The target was the KTSC domain-containing protein from Agrobacterium.

Target sequence: MKQATWHIGNFAITSYGNGLSYAVVNETDGREFFLQGDDASTWRGQYDAADESSDETALPAFLHQSMSDYATA

Starting antibody Fv, with heavy (H:) and light (L:) chains each numbered sequentially: VH: QVQLVQSGAEVKKPGASVKVSCKASGYIFTSSFIHWVRQAPGQGLEWMGYIDPYTGEAKYNEKFKGKATMTSDTSASTAYMELSSLRSDDTAVYYCARARPPGYFALYYWGQGTTVTVSS VL: DIVMTQSPSTLSASVGDRVTITCKASQSVDDYLAWYQQKPGKAPKLLISDADTLESGVPSRFSGSGSGTEFTLTISSLQPDDFATYFCQQDYGSGWTFGQGTKLEIK

A model of the two together, with the target as the first chain:
């Protein structure tokens, strides 16, 4: 399965199968989450909206909120 | 809002080098690879490689190893591609591009292209 | 390298026609295939990713299908704005490759 990893600040984000699923790790504290299926599709759309925002803080804020929403302890 | 703006057209003689720039705006520059694609006159598209602005590492299509050097300057949000030892068959339009979804996906955002003409 | 072969190289059609462009890969690329439209003097425009996912802002008359080694781009009812050159591209392997292009011309 194709995968790619990139970074936003301390977040490492890995896409599998061109966005079929995502793994996100905060490399500072080790918190992480994984999304697949409809959750991955919805999250990708929200990510793209934040990425295209004129507010450069939108994408980091979205990732922090995502970690709060999805991280498993 | 995401924009890739490339440097202007260049006319060079064989044996010279050229450095094309691609200034990115509207997103976090290190969040995505910058790909380079060439199109010779009347020809199709040819992927040349990419630079990962986060690591500073480049990956090249084997055909262009030794011909192209891809770099980036994070403080200027700019990617560069230098072509060395130019020949007439290096005459082409050179595009920078990035994926909209994260990673190595299909190329959604494109620069306007930079025409490099190599003539004796 | 994975070779992408498009057919036909040139296609003449009229407004309102249904047209189909084929892209064949020299080995399986799963669904990692994109379609681009390019008009003269312009950068390519992404139409379809992942073989069948229509990109935002692309008219619904465009559709993609296929997996593995054979893929199609279909325009259900050709409009004047659709006369352009179309490229497929695989992003499965270590070297991304484009098809040679299909020029869609007005008949």
């Amino acid at each position: 399965m194709k995968q790619a990893t990139w970074h936003i600040g301390n977040f490492a984000i890995t896409s599998y199968g061109n966005g079929l699923s995502y793994a996100v790790v905060n490399e500072t504290d080790g918190r992480e989450f994984f999304l697949q299926g409809d959750d991955a599709s919805t999250w990708r759309g929200q990510y793209d909206a934040a990425d295209e925002s004129s507010d450069e803080t939108a994408l980091p804020a979205f990732l922090h909120q995502s970690m709060s929403d999805y991280a498993t302890a | 809002q995401v924009q890739l703006v490339q440097s202007g057209a260049e006319v060079k003689k064989p044996g010279a080098s050229v450095k094309v720039s691609c200034k990115a705006s509207g997103y976090i520059f290190t969040s995505s690879f910058i790909h380079w694609v060439r199109q010779a006159p009347g020809q199709g598209l040819e992927w040349m490689g990419y630079i990962d602005p986060y690591t500073g590492e480049a990956k090249y299509n084997e055909k262009f190893k030794g011909k192209a050097t891809m770099t980036s300057d994070t403080s200027a949000s700019t990617a560069y591609m230098e072509l060395s030892s130019l020949r007439s068959d290096d005459t082409a339009v050179y595009y920078c591009a990035r994926a909209r979804p994260p990673g190595y996906f299909a190329l959604y955002y494109w620069g306007q292209g930079t025409t490099v003409t190599v003539s004796s | 390298d994975i070779v992408m072969t498009q057919s036909p190289s040139t296609l003449s059609a009229s407004v309102g026609d249904r047209v189909t462009i084929t892209c064949k890969a020299s080995q399986s690329v799963d669904d990692y295939l994109a379609w681009y439209q390019q008009k003269p003097g312009k950068a390519p425009k992404l139409l379809i990713s992942d073989a069948d996912t229509l990109e935002s802002g692309v008219p619904s008359r465009f559709s993609g299908s296929g997996s593995g080694t054979e893929f199609t781009l279909t325009i259900s009812s050709l409009q004047p704005d659709d006369f352009a050159t179309y490229f497929c591209q695989q992003d499965y392997g270590s070297g991304w490759t484009f098809g040679q292009g299909t020029k869609l011309e007005i008949k």

Everything said here about structures and binding came from computational prediction, not from measurement.

## Step 1: H:F105Y

The swap H:F105Y in CDR-H3 left the ranking essentially unchanged, and the starting design remained the running best. It added a hydroxyl to an aromatic ring. Neither design could be placed reliably on the target, so there were no contacts to compare.

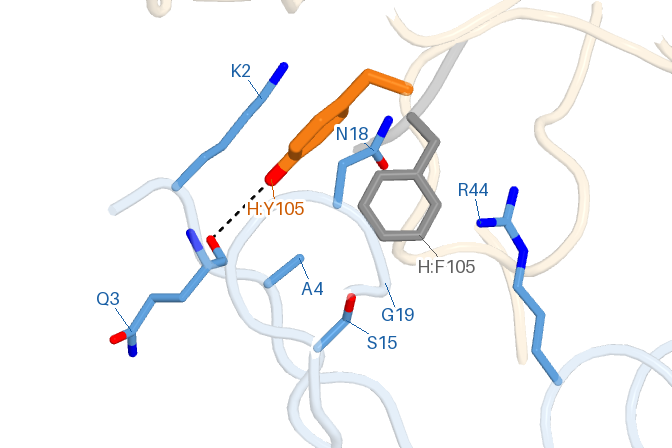
H:F105Y near target K2, A4 and N18, with the old side chain in gray, the new one in orange and target residues in blue. The close-ups each come from a single predicted structure, whose polar contacts are dashed; only those that persist from model to model count as bonds in the text.

## Step 2: H:R100G

With H:R100G, also in CDR-H3, the design ranked worse, and the swap was dropped. Glycine removed a positive charge and may have loosened the loop, but with both binding modes uncertain, no contact could account for the result.

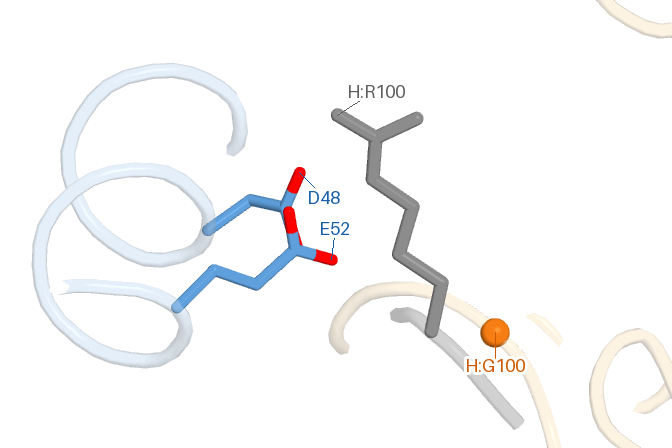
H:R100G beside target D48 and E52.

## Step 3: H:I28T, H:R100K, H:Y104S

Together, H:I28T, H:R100K and H:Y104S were predicted to boost binding, and all three entered the running best. The antibody now took up a well-defined position. In CDR-H1, H:T28 hydrogen-bonded to D51, on a target helix, through both its backbone and its hydroxyl. In CDR-H3, H:K100 only grazed target D48 and E52, while the small H:S104 rested against target N18. The gain could not be assigned to any one swap.

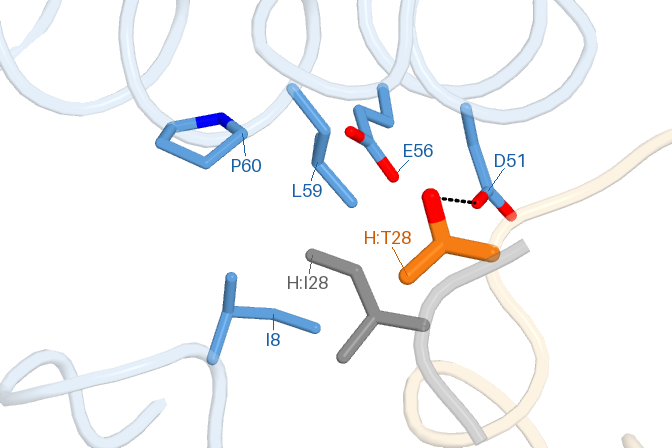
H:I28T with target D51, E56 and L59.

## Step 4: H:P102M

Predicted binding was weaker with H:P102M, which was not kept. The CDR-H3 proline had nestled against target W6, R44 and Y47, with its backbone hydrogen-bonded to target Y22. With methionine, the model no longer settled on a binding mode. A flexible hydrophobic chain was apparently no substitute for the compact ring.

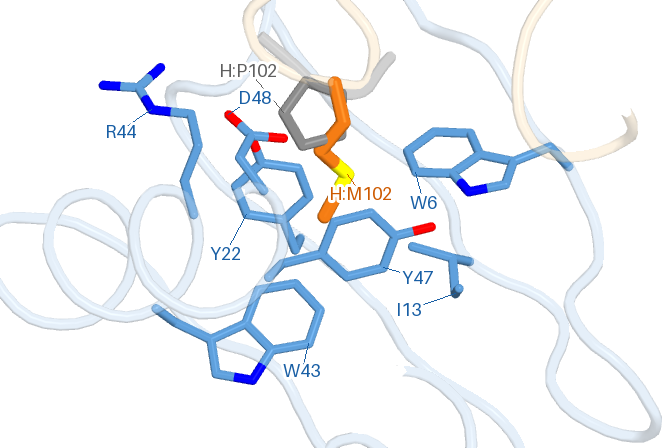
H:P102M among target W6, Y22, R44 and Y47.

## Step 5: H:Y54N, H:P101G, H:P102M

The combination of H:Y54N, H:P101G and H:P102M ranked far worse and was discarded. In CDR-H2, H:Y54 had lain against target H7 and hydrogen-bonded to the backbone of target G9, while H:P101 in CDR-H3 had leaned on target R44. The variant could not be placed with confidence. Its decline exceeded that of H:P102M alone, suggesting that one or both of the other swaps did further harm.

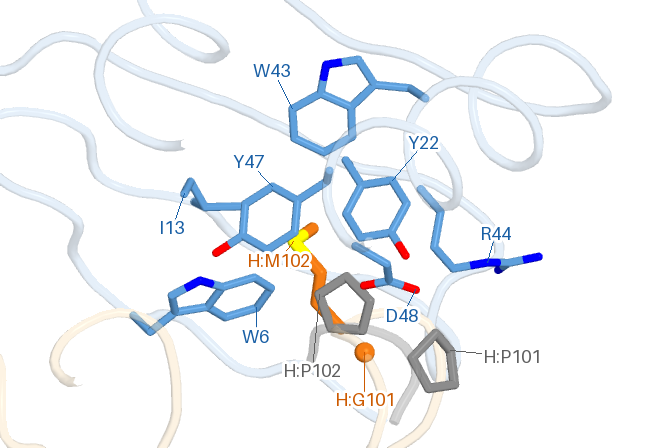
H:P102M and H:P101G near target W6, R44 and Y47.

## Step 6: H:Y109E

H:Y109E made the design less likely to bind, by the model, so tyrosine stayed. This residue at the end of CDR-H3 had hydrogen-bonded to target E52. Glutamate would put a negative charge near that acidic side chain, although repulsion remained an inference because the variant had no dependable placement.

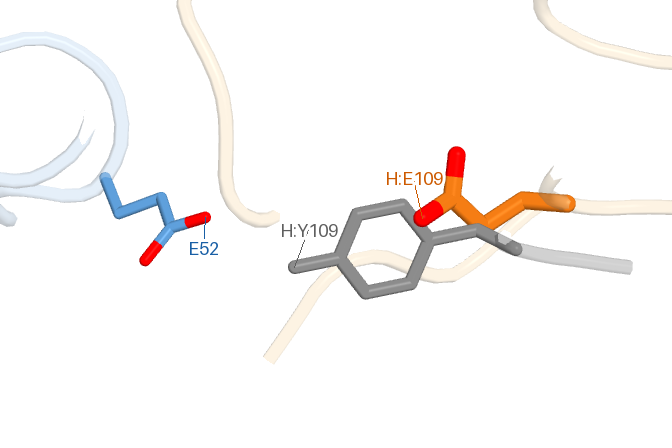
H:Y109E next to target E52.

## Step 7: H:Y109H

At the same position, H:Y109H was predicted to diminish binding sharply and was rejected. The binding mode again became uncertain. Since mostly neutral histidine also fared badly, charge could not be the whole explanation at this site. Both replacements were shorter than tyrosine, whose hydroxyl may have had the reach needed for target E52.

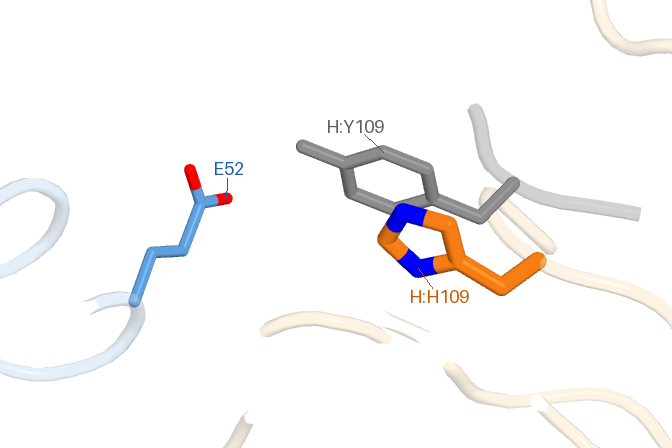
H:Y109H next to target E52.

## Step 8: H:P102G

The design ranked far worse with H:P102G, and the running best was unchanged. Glycine offered no side chain to set against target W6, R44 and Y47, and no clear binding mode emerged. Losing both the packing and the backbone restraint of proline was a plausible cause.

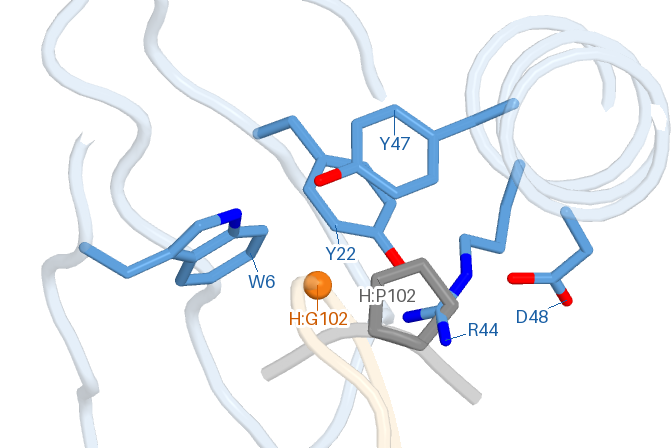
H:P102G with target W6, Y22, R44 and Y47.

## Step 9: H:P102Y

Predicted binding was much weaker after H:P102Y, and proline was retained. Despite the aromatic target residues W6, Y22 and Y47 around this site, tyrosine left the antibody without a reliable position. Flexible, tiny and bulky replacements had now all lost ground, pointing to a need for proline's particular shape or stiffness.

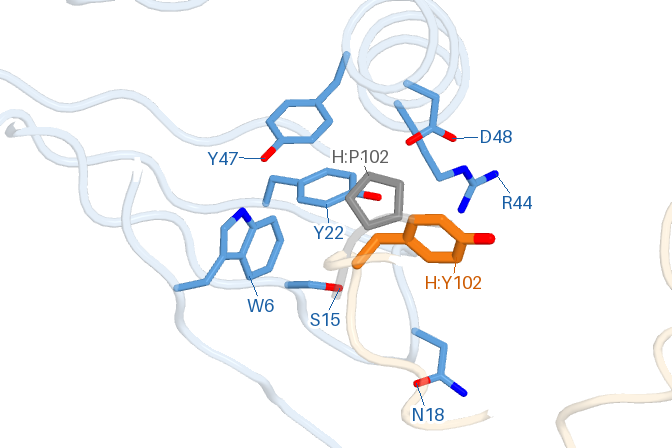
H:P102Y among target W6, Y22, Y47 and D48.

## Step 10: H:P102N, H:S104T, L:W96Y

A variant carrying H:P102N, H:S104T and L:W96Y ranked worse and was set aside. Beforehand, H:S104 had sat against target N18, and L:W96 in CDR-L3 had made only marginal contact with target K2. The new complex was too uncertain to interpret. Earlier steps made the loss of H:P102 the likeliest cause, but this one did not isolate it.

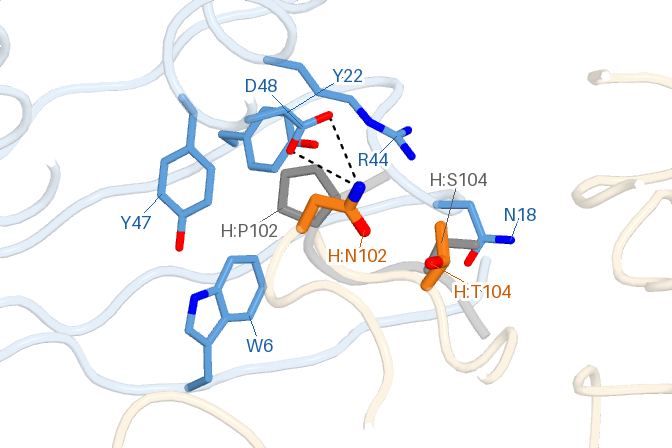
H:P102N and H:S104T near target W6, N18 and R44.

## Step 11: H:D52E

The modelled interface improved greatly with H:D52E in CDR-H2, and this design became the running best. Aspartate had made no consistent contact with the target. Glutamate packed against W6 on a target strand and hydrogen-bonded to both the backbone and the side chain of the neighbouring H7. The charge was the same, so the reach of the extra methylene probably made the difference.

CDR-H1 gained contacts too: H:T28 met target L59, and the backbone of H:S31 formed hydrogen bonds to target W6 and Y47.

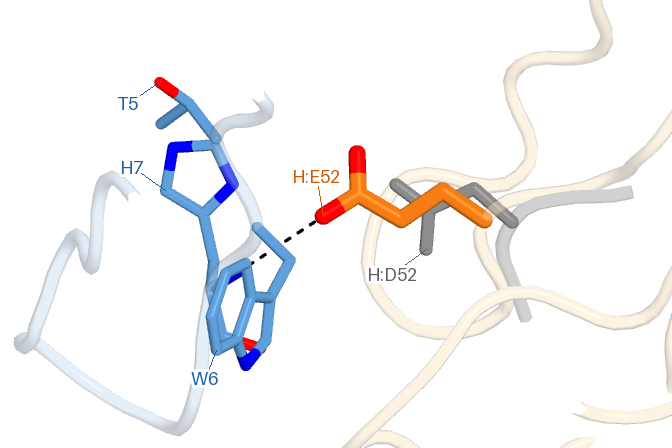
H:D52E beside target T5, W6 and H7.

## Step 12: H:P102Y, H:G103M, L:Y32Q

H:P102Y, H:G103M and L:Y32Q were jointly predicted to diminish binding, and none was carried forward. H:Y102 kept the backbone bond to target Y22 and added hydrogen bonds to target D48 and D51. H:M103 packed against target R44 and D48, and H:K100 gained salt bridges to target D48 and E52.

However, L:Y32 in CDR-L1 had covered target K2, G17 and N18, whereas glutamine only brushed K2 and N18. H:S31 also lost its backbone bonds to target W6 and Y47, and H:F33 came away from W6. These losses seemed to outweigh the new contacts.

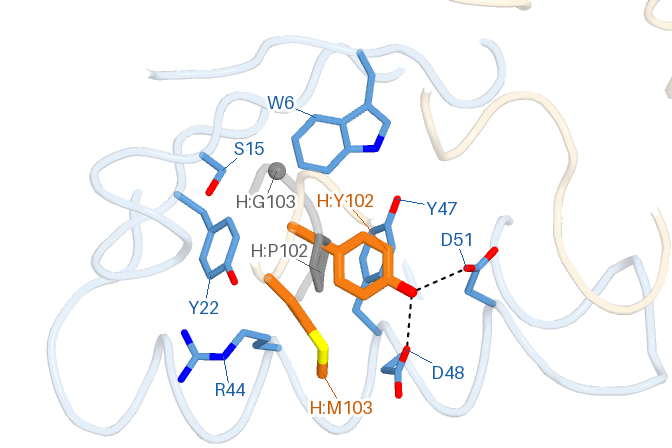
H:P102Y and H:G103M with target W6, R44, D48 and D51.

## Step 13: H:G26Y, H:Y54H, L:D91R

With H:G26Y, H:Y54H and L:D91R, the modelled interface deteriorated severely, and the running best stood. H:Y26 in CDR-H1 stayed peripheral, as glycine had been. H:H54 still lay against target H7 and G9 but lacked the hydrogen bond to the G9 backbone. In CDR-L3, L:D91R removed a salt bridge and a backbone hydrogen bond to target K2, along with a hydrogen bond to target N18. Reversing a charge beside that lysine was probably costly, though it was not tested alone. A new salt bridge from H:K100 to target E52 did not compensate.

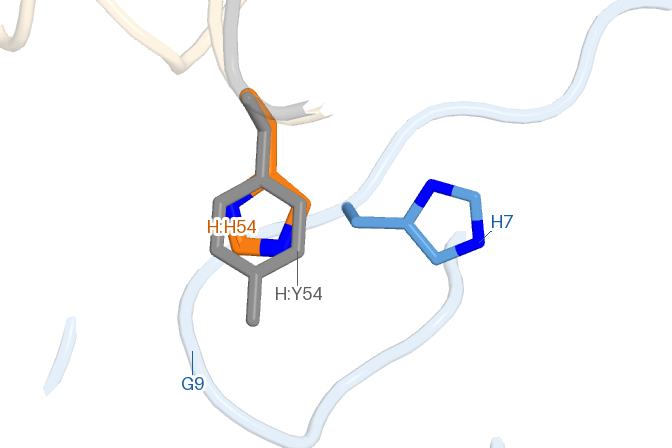
H:Y54H beside target H7 and G9.

## Step 14: H:F105L

By the model, H:F105L left the antibody less likely to bind, so it was dropped. Phenylalanine had spanned target K2 and A4, while leucine reached only K2. This suggested a preference for a broad aromatic ring, consistent with the neutral tyrosine swap in step 1, although that was made in a poorly defined complex.

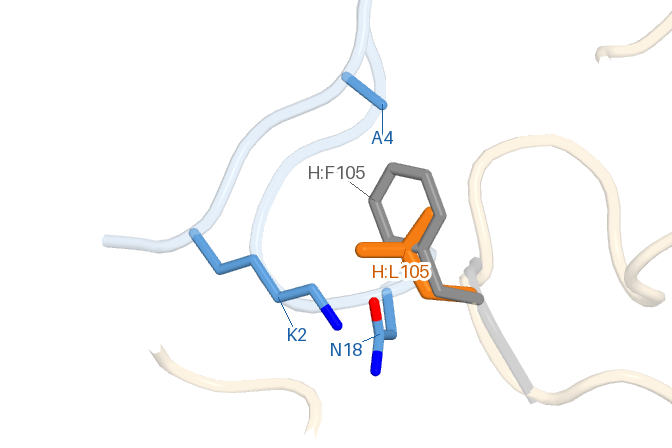
H:F105L with target K2, A4 and N18.

## Step 15: H:F33S

The CDR-H1 swap H:F33S ranked far worse and was not kept. Phenylalanine had packed against target W6, whereas serine made no lasting contact. The effect spread along the loop: H:Y27 parted from target E52, H:T28 parted from target L59, and H:S31 lost its backbone bond to target W6. The ring therefore appeared to help seat CDR-H1 as a whole.

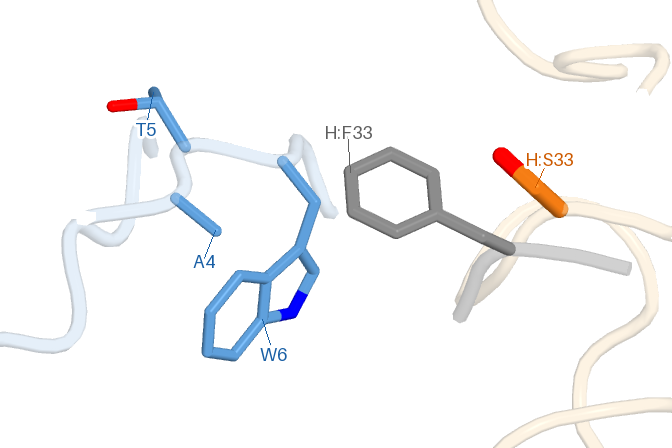
H:F33S near target A4, T5 and W6.

## Step 16: H:E52H, H:P102K, H:S104L

Predicted binding was far weaker with H:E52H, H:P102K and H:S104L, and all three were discarded. H:E52 and H:P102 had both packed against target W6, while H:S104 had only skimmed target N18 in the running best. The variant had no trustworthy placement to explain the result, but it had given up two residues that single swaps had shown to be valuable in the model.

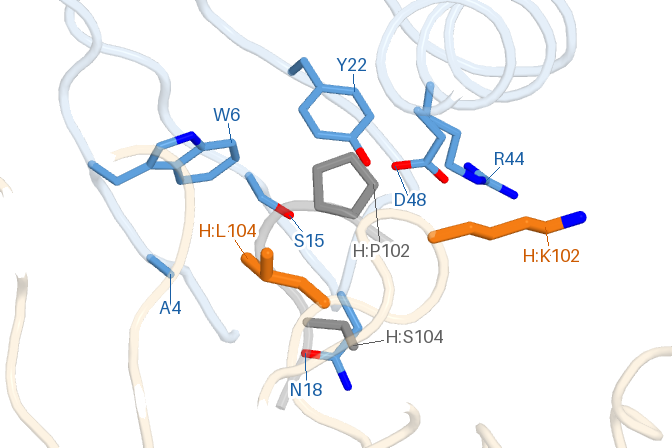
H:P102K and H:S104L, with the variant superimposed on the earlier design's pose, near target W6, N18 and R44.

## Step 17: H:K100R, H:P101I, H:S104D

The modelled interface deteriorated greatly under H:K100R, H:P101I and H:S104D, leaving the running best as it was. Some new contacts looked favorable: H:I101 reached target W6, Y22 and Y47 as well as proline's partner R44, and H:D104 formed a salt bridge with that arginine. But H:R100 brought its positive charge close to the same target R44. H:V2 and H:Y27 also left target E52, and H:T28 lost a backbone bond to target D51. The altered CDR-H3 seemed to have shifted the antibody at the expense of its hold on the helix.

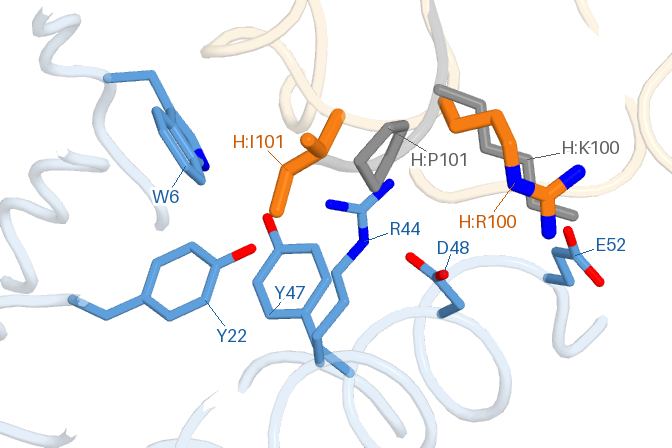
H:P101I and H:K100R, with the old binder superimposed on the new pose, near target W6, Y22, R44 and Y47.

## Step 18: H:T28V

H:T28V was predicted to boost binding and joined the running best. Valine gave up threonine's side-chain hydrogen bond to target D51 but preserved the backbone bonds to it and the packing against target L59. H:S31 also gained packing against target Y47. The hydroxyl thus seemed dispensable, and a nonpolar group of similar size may have suited the leucine better. The starting isoleucine was nonpolar too, but was never compared in this background.

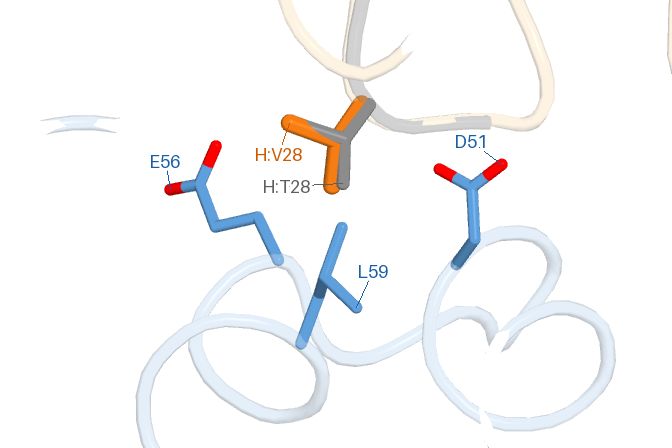
H:T28V with target D51, E56 and L59.

## The resulting design

The best design overall came from step 18 and ranked far better than the start, with a confidently modelled interface. It differed from the start by H:I28V, H:D52E, H:R100K and H:Y104S.

Final sequence: VH: QVQLVQSGAEVKKPGASVKVSCKASGYVFTSSFIHWVRQAPGQGLEWMGYIEPYTGEAKYNEKFKGKATMTSDTSASTAYMELSSLRSDDTAVYYCARAKPPGSFALYYWGQGTTVTVSS VL: DIVMTQSPSTLSASVGDRVTITCKASQSVDDYLAWYQQKPGKAPKLLISDADTLESGVPSRFSGSGSGTEFTLTISSLQPDDFATYFCQQDYGSGWTFGQGTKLEIK

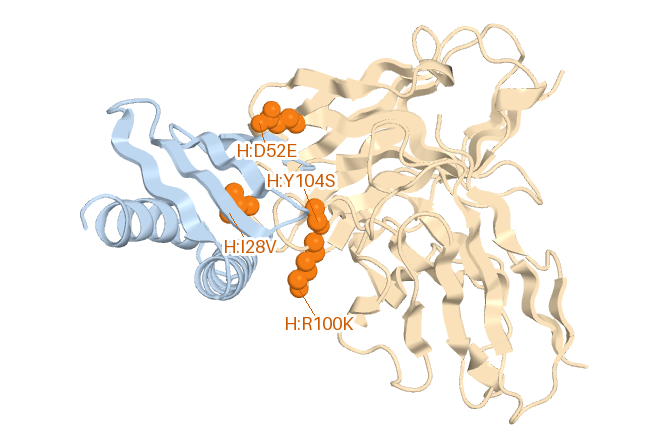
The whole final complex, with the target in pale blue, the binder in pale orange and side chains that differ from the start as orange spheres.

## What the target wanted from a binder

The predictions favored close packing around target W6, supplied by an aromatic ring at H:F33, proline at H:P102 and glutamate, rather than the shorter aspartate, at H:E52. Nearby, H:Y54 covered target H7 and G9, and an aromatic side chain at H:F105 spanned target K2 and A4.

At the acidic target residues D51 and E52, the favored design offered salt bridges from H:R98, which was never varied, and a hydrogen bond from the tyrosine H:Y109 to E52. H:V28 bonded to target D51 through its backbone and set a small nonpolar side chain against target L59. On the light chain, aromatic L:Y32 and acidic L:D91 engaged target K2 and N18, though both were changed only in combined swaps.

The predictions disfavored replacing H:P102 or shortening H:F33, H:F105 or H:Y109. Less directly, they argued against placing like charges near target K2, R44 or E52. Extra CDR-H3 contacts did not pay off in the model when CDR-H1 lost part of its hold in exchange.